# Shaping a nanobody against a helical DUF6455 domain

The starting design was a 116-residue nanobody modelled against the helices of a DUF6455 domain-containing protein from Oricola. All structures and binding effects described here were computed, not measured. Numbering runs sequentially along each chain, without an antibody scheme.

Target: MGILARIADRMDRQSHLMDAMMDRLEVDREALAMDTCGARLEAAARSCLMCRDSEECGRWLDGKDDTAPTFCPNIQVFELHRK

Starting nanobody: QVQLQESGGGLVQPGGSLRLSCAASGDVFGIFREGWYRQSPGKQRELVATIIFGILAFHVYSVKGRFTISRENAKNAWYLQMNSLKPEDTGVYYCHAVTFDDEESWGQGTQVTVSS

Here is the predicted structure of the unmutated complex.
């Protein structure tokens, strides 16, 4: 009950943060998904699921911060596939 | 364990549409990736579309713009809307799920036939 429900809640929360982050960075989602037959996208999603900087991610997304989001474990792969 | 059941297959003319449904039951918490694969006679099963992390949809090039995968979180179900169907889309369509700890589940398949 508790652990599976907690995992589901975290997956929902972290996926919305990843979705918003990719939108703001203008990531080419199709290019990322095609990379290494989808393995790169899956690894990025799993990194976001386990990310410990969710509060900083939310603040960056809410603000007008013009600096790179270096707290994000996926910053390099997102930059690789920016449009 | 996750159990998957497909529905919605059938016979349709070229240019037609079908909507496939996948219903998931059992230990459905933690499904990390869900999707649709298809298999034509004599070929290997191939990915058609997938949703990763509940929101990151991907469609293979041959179906992009014609097929749309979607998920209904409240019902543990996902769908494949197939428009502008071609004879090349003929095959058995399987729904697929992978949990965050890499446990895979497959449906039994539903036949889609596109023929005049």
């Amino acid at each position: 009950m508790g652990i599976l429900a907690r995992i589901a809640d975290r997956m929902d929360r972290q996926s919305h943060l990843m979705d918003a982050m990719m939108d703001r960075l203008e990531v080419d989602r199709e290019a990322l998904a095609m990379d290494t037959c989808g393995a790169r996208l899956e690894a990025a999603a799993r990194s976001c699921l386990m990310c410990r900087d969710s509060e900083e991610c939310g603040r960056w997304l809410d603000g007008k911060d013009d600096t790179a989001p270096t707290f994000c474990p996926n910053i390099q792969v997102f930059e690789l596939h920016r449009k | 364990q996750v159990q998957l059941q497909e529905s919605g297959g059938g016979l349709v003319q070229p240019g037609g549409s079908l909507r496939l449904s996948c219903a998931a039951s059992g230990d459905v918490f933690g499904i990390f990736r869900e999707g649709w694969y298809r298999q034509s006679p004599g070929k290997q099963r191939e990915l058609v579309a997938t949703i990763i992390f509940g929101i990151l949809a991907f469609h293979v090039y041959s179906v992009k713009g014609r097929f749309t995968i979607s998920r209904e979180n409240a019902k543990n179900a996902w769908y494949l809307q197939m428009n502008s169907l071609k004879p090349e889309d003929t095959g058995v369509y399987y729904c697929h799920a992978v949990t965050f700890d890499d446990e895979e589940s497959w449906g039994q398949g539903t036949q889609v036939t596109v023929s005049s």

CDR2 laid a hydrophobic stretch, including I52, F53, L56 and F58, across a methionine-rich target surface. F32 in CDR1 and F100 in CDR3 added aromatic packing, while the binder's R33, K64 and D102 formed salt bridges with target E42, E30 and R46, respectively. Each variant was built on the best design so far, the incumbent, and compared with it.

## 1. Positions 32, 53 and 58

We begin with F to Y at position 32 in CDR1, plus F to M at 53 and F to S at 58 in CDR2. Predicted binding was weaker. F32 and F53 had shared target M11, A45 and L49, and F58 had touched target A33 and M34. Lost aromatic packing may have mattered, but no reliable pose emerged to show it.

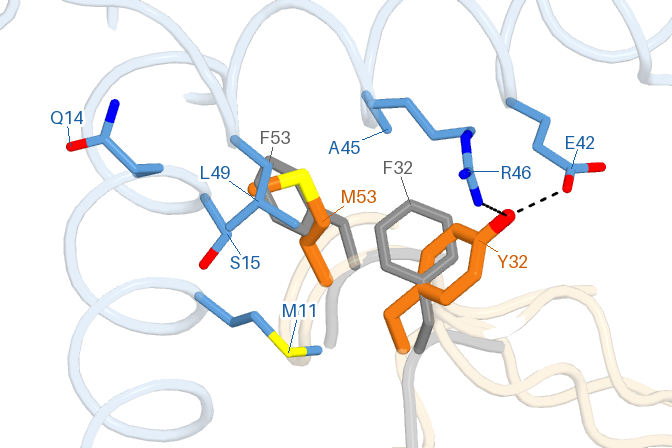
F to M at 53 and F to Y at 32 near target M11, A45 and L49, with old side chains gray, new ones orange and target residues blue. Dashes in these pictures mark polar contacts in a single prediction; the discussion ignores those that don't recur across predictions.

## 2. Positions 29, 53, 56 and 58

Next came F to S at position 29 in CDR1, with F to Y at 53, L to N at 56 and F to L at 58 in CDR2. The calculation disfavored them. Three swaps put polar groups on side chains that had met greasy target residues, including L4, M18 and M22. That was a plausible cost, though the placement was uncertain.

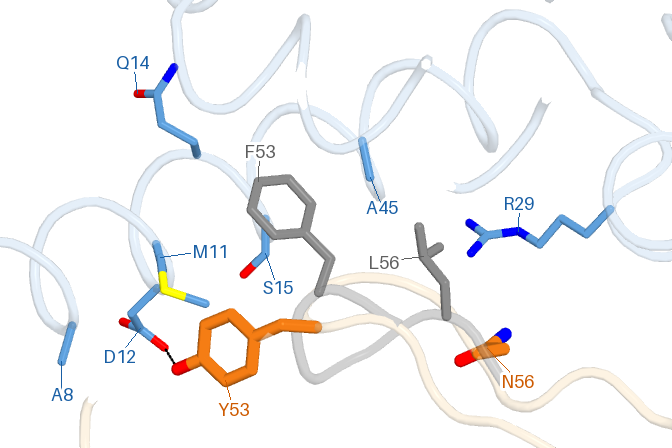
F to Y at 53 and L to N at 56, with target M11, S15 and R29.

## 3. Position 56

A lone CDR2 swap, L to M at position 56, was predicted to strengthen binding. Leucine had touched target M18 and M22; methionine kept M18 and lay against S15 and D19, perhaps because an unbranched chain follows that helix more easily. In the binder's framework, Y37 gained a hydrogen bond to the backbone of target C37. This variant became the incumbent.

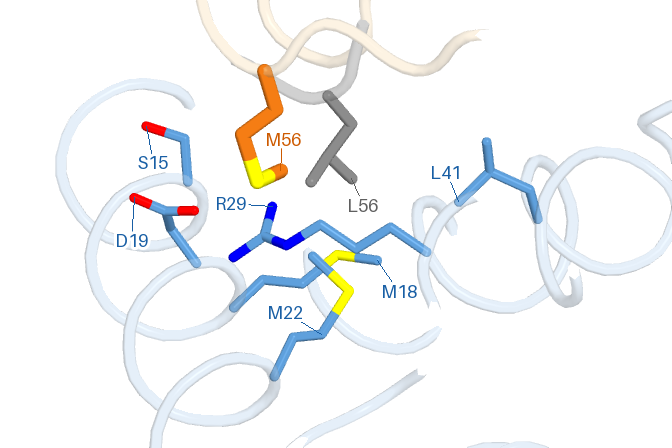
L to M at 56 beside target S15, M18, D19 and M22.

## 4. Positions 52, 55, 57 and 98

This variant combined I to L at position 52, I to G at 55 and A to T at 57 in CDR2 with V to L at 98 in CDR3. It was predicted to bind far worse. I52 had rested on target L41 and A45, and I55 on target S15. Reshaping one and deleting the other could have loosened the loop, but no dependable pose was found.

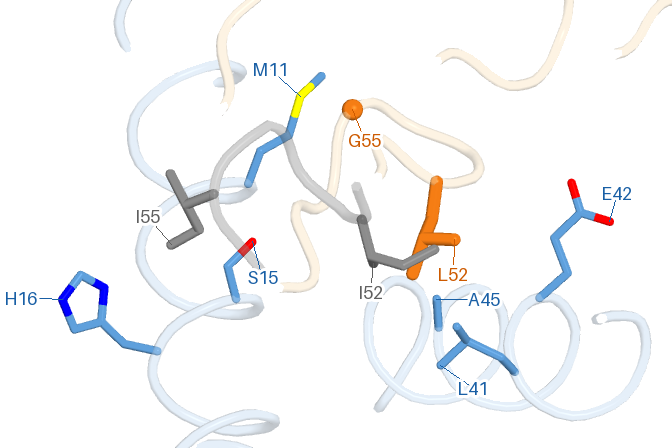
I to L at 52 and I to G at 55 near target S15, L41 and A45.

## 5. Positions 33, 55 and 100

Here each CDR changed: R to S at position 33, I to F at 55 and F to I at 100. Predicted binding was much stronger. F55 spread from target S15 onto H16 and D19, offering the helix a broad ring. I100 released target M11 but kept I7, L49 and a backbone hydrogen bond to R46. Notice that S33 gave up the salt bridge to target E42, so that pairing was dispensable here. All three swaps were carried forward, with their separate contributions unknown.

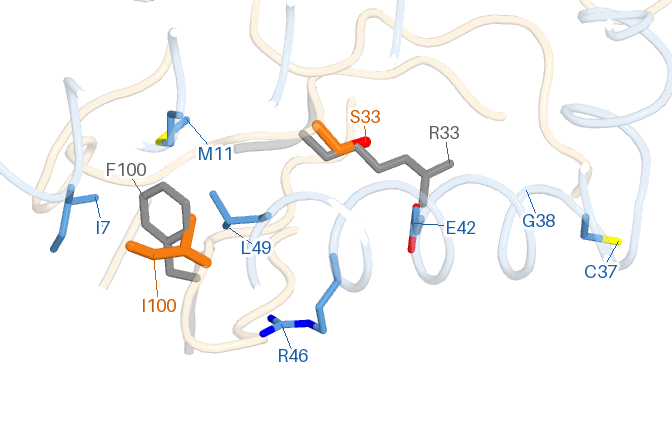
F to I at 100 and R to S at 33, with target I7, E42, R46 and L49.

## 6. Positions 30, 33 and 58

G to D at position 30 and S to D at 33 in CDR1, with F to L at 58 in CDR2, were predicted to be very damaging. The pose was unresolved. Aspartate at 33 may have repelled target E42, and leucine removed a ring that by now lay against target M22, R29, A33 and L41.

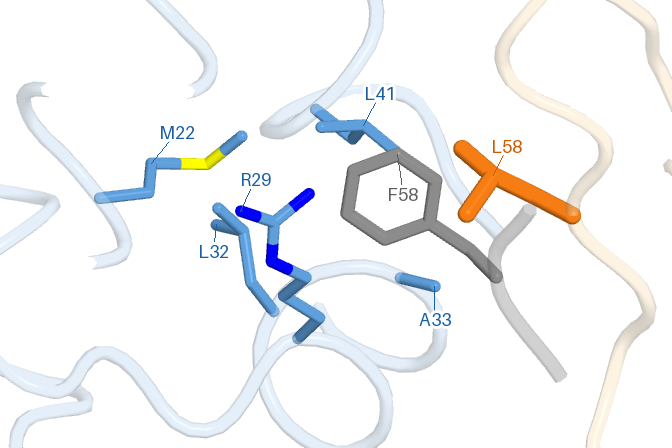
F to L at 58 among target M22, R29, A33 and L41.

## 7. Positions 30, 32, 52 and 99

The swaps were G to Y at position 30 and F to N at 32 in CDR1, I to W at 52 in CDR2, and T to Q at 99 in CDR3. The calculation strongly disfavored them. Tryptophan may have crowded target L41, and asparagine offered target A45 little nonpolar surface, though no trustworthy pose confirmed either idea.

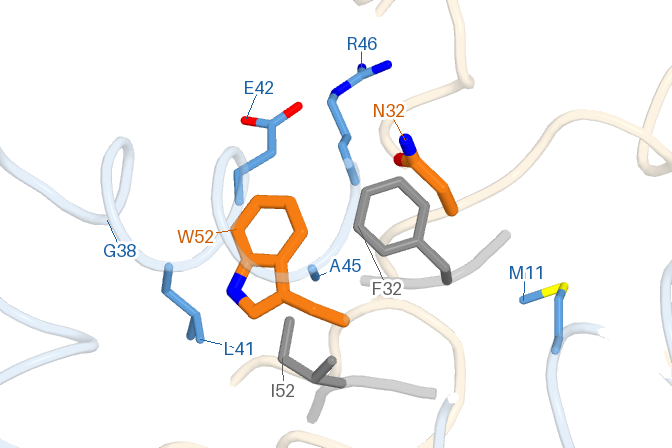
I to W at 52 and F to N at 32 near target L41, E42 and A45.

## 8. Positions 31, 52 and 98

With I to Y at position 31, I to L at 52 and V to P at 98, one per CDR, predicted binding was far weaker. I31 and V98 had only grazed the target, while I52 had leaned on target L41. Proline might have distorted CDR3, but without a settled pose the cause stayed open.

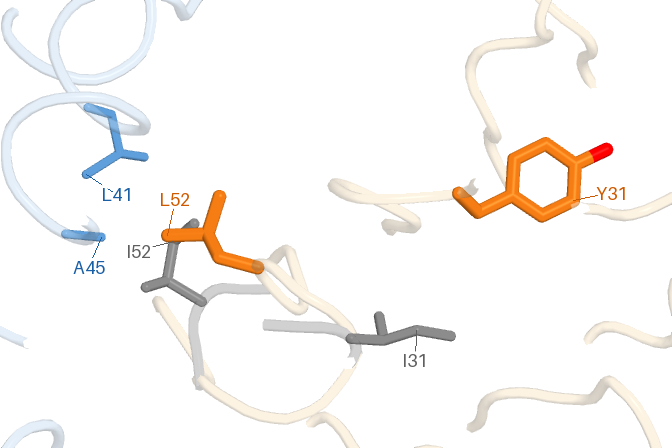
I to L at 52 and I to Y at 31, with target L41 and A45.

## 9. Positions 29, 30, 54 and 98

Now take F to W at position 29 and G to A at 30 in CDR1, G to K at 54 in CDR2, and V to L at 98 in CDR3. Together they were predicted to be advantageous. W29 reached target L4, which F29 no longer held, and the longer L98 settled against target E42. A30 merely brushed target M11, and K54 made no lasting contact. The binder's F32 also regained target M11 and E42, while S33 hydrogen-bonded to E42. Fuller packing probably helped, and the whole set entered the incumbent.

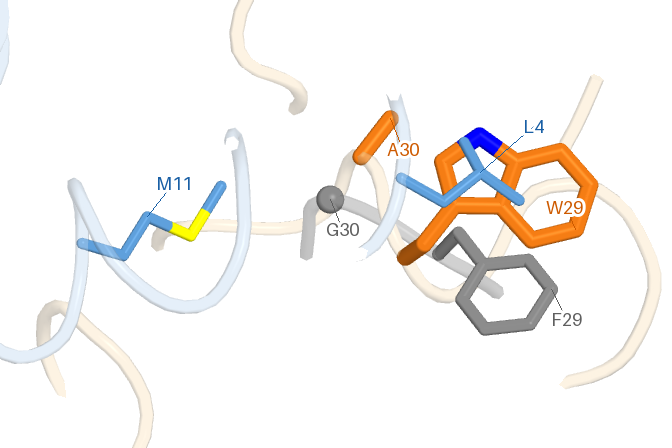
F to W at 29 and G to A at 30 near target L4 and M11.

## 10. Position 58

F to Y at position 58 in CDR2 was predicted to weaken binding sharply. The ring left target M22, R29 and L41 for A33 and M34. The nanobody shifted, losing the hydrogen bonds from its S33 and Y37. A single hydroxyl made the difference, suggesting a site ill suited to a polar tip.

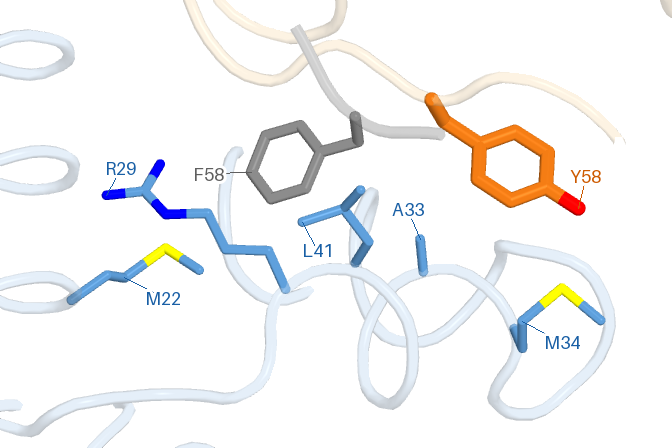
F to Y at 58, with target M22, R29, A33, M34 and L41.

## 11. Position 100

After I to W at position 100 in CDR3, the nanobody was predicted to bind worse. Tryptophan kept target I7 and the backbone bond to R46, but traded L49 for M11. A compact aliphatic chain apparently fitted better between target I7 and L49.

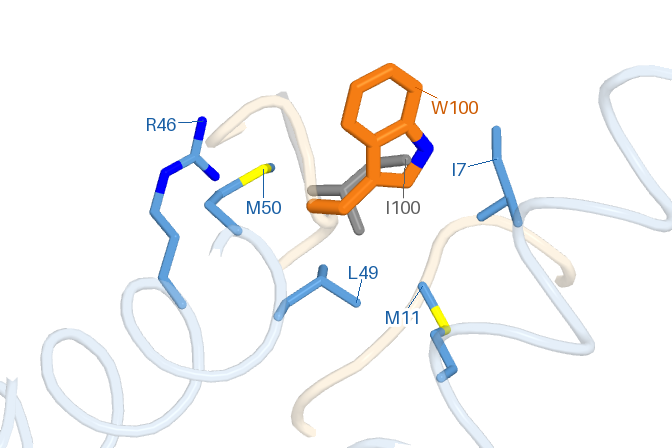
I to W at 100 near target I7, M11, R46 and L49.

## 12. Positions 32, 96 and 98

F to Y at position 32 in CDR1, with H to R at 96 and L to K at 98 in CDR3, was predicted to be tolerated, leaving binding about level. Y32 preserved the ring's contacts. R96 and K98 both formed salt bridges with target E42, while the binder's T99 lost its backbone bond to target R46. The cost of pulling charges from water may have offset the new pairings. The incumbent stayed.

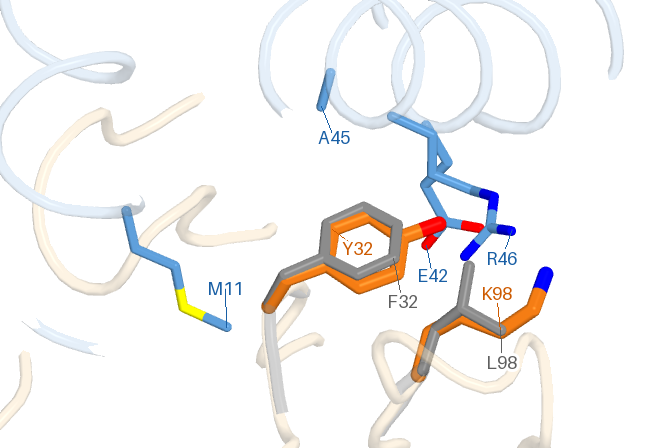
F to Y at 32 and L to K at 98 around target M11, E42 and R46.

## 13. Positions 55, 58 and 100

F to G at position 55 and F to Y at 58 in CDR2 joined I to V at 100 in CDR3. Predicted binding was much weaker. Glycine abandoned target S15, H16 and D19, and the shorter valine lost target I7. Y58 kept the phenylalanine's contacts this time, although that swap had been costly alone, so blame could not be apportioned.

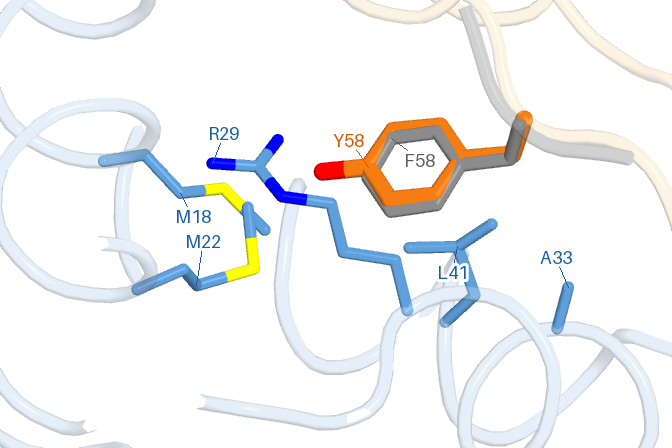
F to Y at 58 beside target M22, R29 and L41.

## 14. Positions 52, 56 and 59

Within CDR2, I to V at position 52, M to N at 56 and H to Y at 59 were strongly disfavored by the calculation. V52 kept target A45 but lost L41. N56 exchanged packing on target S15, M18 and D19 for a hydrogen bond to the S15 backbone, and position 59 stayed peripheral. The new bond seemingly could not repay the lost packing.

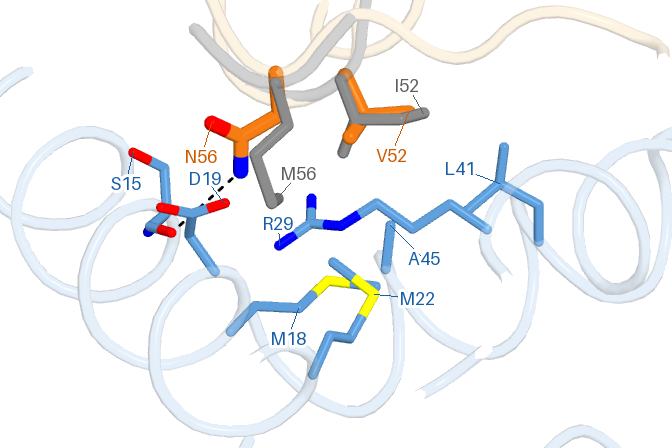
M to N at 56 and I to V at 52, with target S15, M18, L41 and A45.

## 15. Positions 31, 52, 58 and 100

This variant carried I to V at position 31 in CDR1, I to D at 52 and F to M at 58 in CDR2, and I to V at 100 in CDR3. It was predicted to bind much worse, and no convincing pose appeared. A carboxylate facing nonpolar target L41 and A45 was one likely problem, alongside the missing ring at 58.

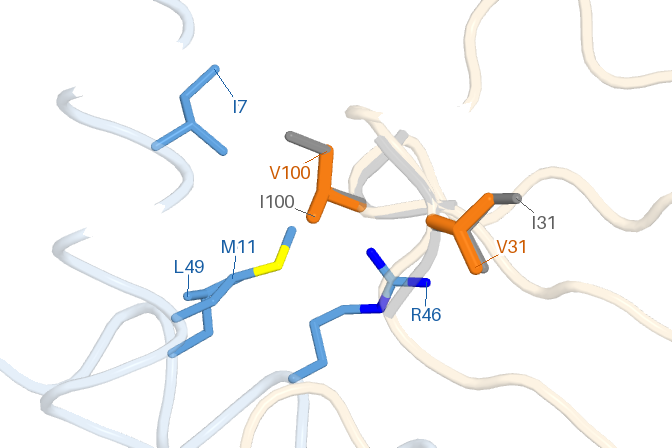
I to V at both 100 and 31, overlaid on the earlier pose, with target I7, M11 and L49.

## 16. Positions 32, 52, 58 and 98

F to I at position 32 in CDR1, I to M at 52 and F to W at 58 in CDR2, and L to I at 98 in CDR3 were predicted to weaken binding greatly. The variant could not be placed reliably. All four side chains remained hydrophobic, which suggests that shape mattered around target M22, L41 and A45.

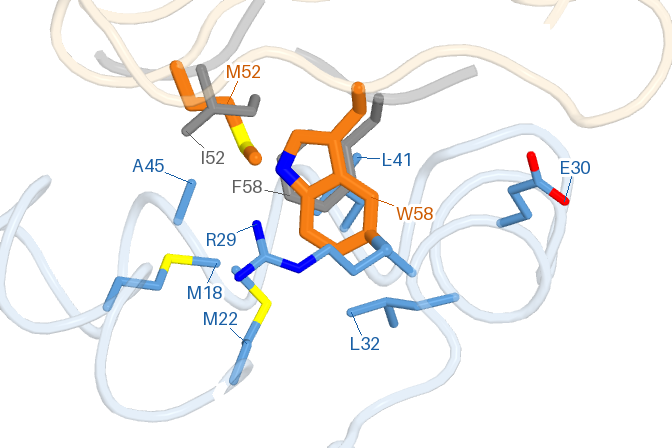
F to W at 58 and I to M at 52 near target M22, R29, L41 and A45.

## 17. Position 58

On its own, F to V at position 58 in CDR2 made predicted binding far weaker. Valine touched only target A33, giving up M22, R29 and L41. The pose moved, and the binder's F32 lost target M11 and E42. The phenyl ring seemed to help position the whole nanobody.

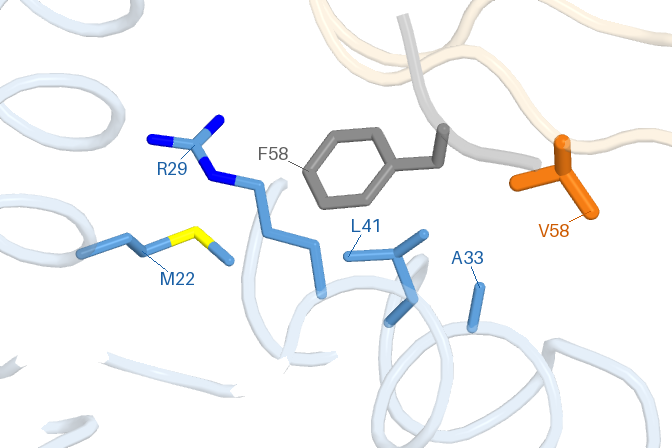
F to V at 58, with target M22, R29, A33 and L41.

## 18. Positions 32, 52, 58 and 101

F to R at position 32 in CDR1, I to M at 52 and F to L at 58 in CDR2, and D to R at 101 in CDR3 were predicted to be highly damaging. Both arginines replaced residues near target R46, inviting repulsion, and both CDR2 contacts with target L41 were altered. With no credible pose, these remained conjectures.

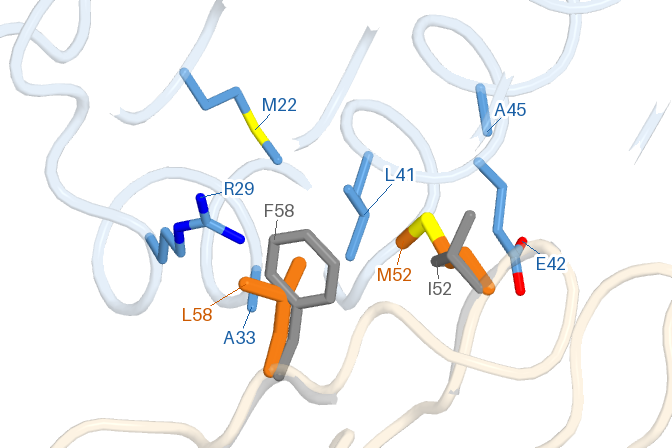
F to L at 58 and I to M at 52, overlaid on the earlier pose, with target M22, L41 and A45.

## 19. Position 53

The calculation heavily disfavored F to W at position 53 in CDR2. Phenylalanine had nestled among target M11, S15, A45 and L49, and the variant found no well-defined pose. The larger indole was probably too bulky for that space between helices.

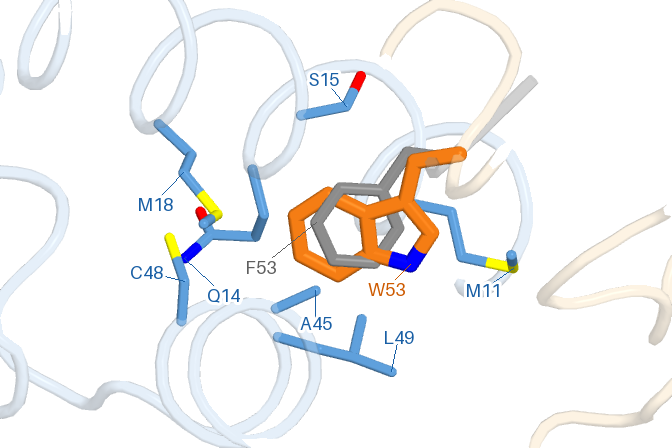
F to W at 53 among target M11, S15, A45 and L49.

## What the target wants

The best design overall was variant 9, predicted to bind far better than the start. Its confidently modelled interface carried the swaps from variants 3, 5 and 9.

Final nanobody: QVQLQESGGGLVQPGGSLRLSCAASGDVWAIFSEGWYRQSPGKQRELVATIIFKFMAFHVYSVKGRFTISRENAKNAWYLQMNSLKPEDTGVYYCHALTIDDEESWGQGTQVTVSS

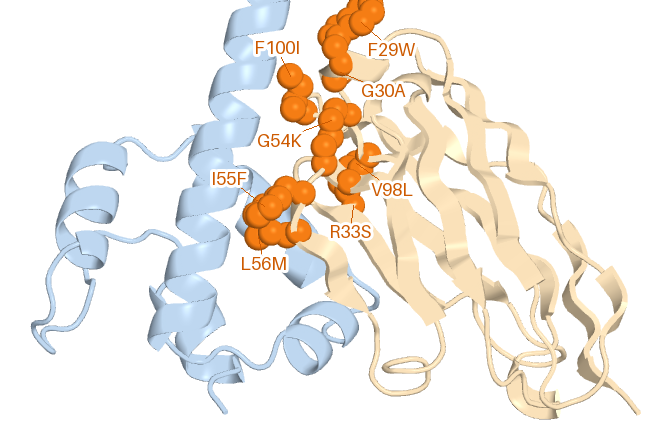
The final complex, with target pale blue, binder pale orange and side chains changed from the start as orange spheres.

The predictions favored a closely fitted hydrophobic CDR2, with phenylalanine at binder position 53 between target M11 and L49, and at 58 against target M22, R29 and L41. Methionine was preferred to leucine at 56, and isoleucine to tryptophan at 100. I52, F55, W29 and L98 also belonged to the favored surface, though none was tested alone, and position 32 accepted phenylalanine or tyrosine.

Around that core, the model placed the binder's S33, Y37 and Y61 in hydrogen bonds, and K64 and D102 in salt bridges with target E30 and R46. Extra positive charge near target E42 brought no net predicted gain. The calculations argued against enlarging F53, replacing F58, or trading CDR2 packing for smaller or polar side chains.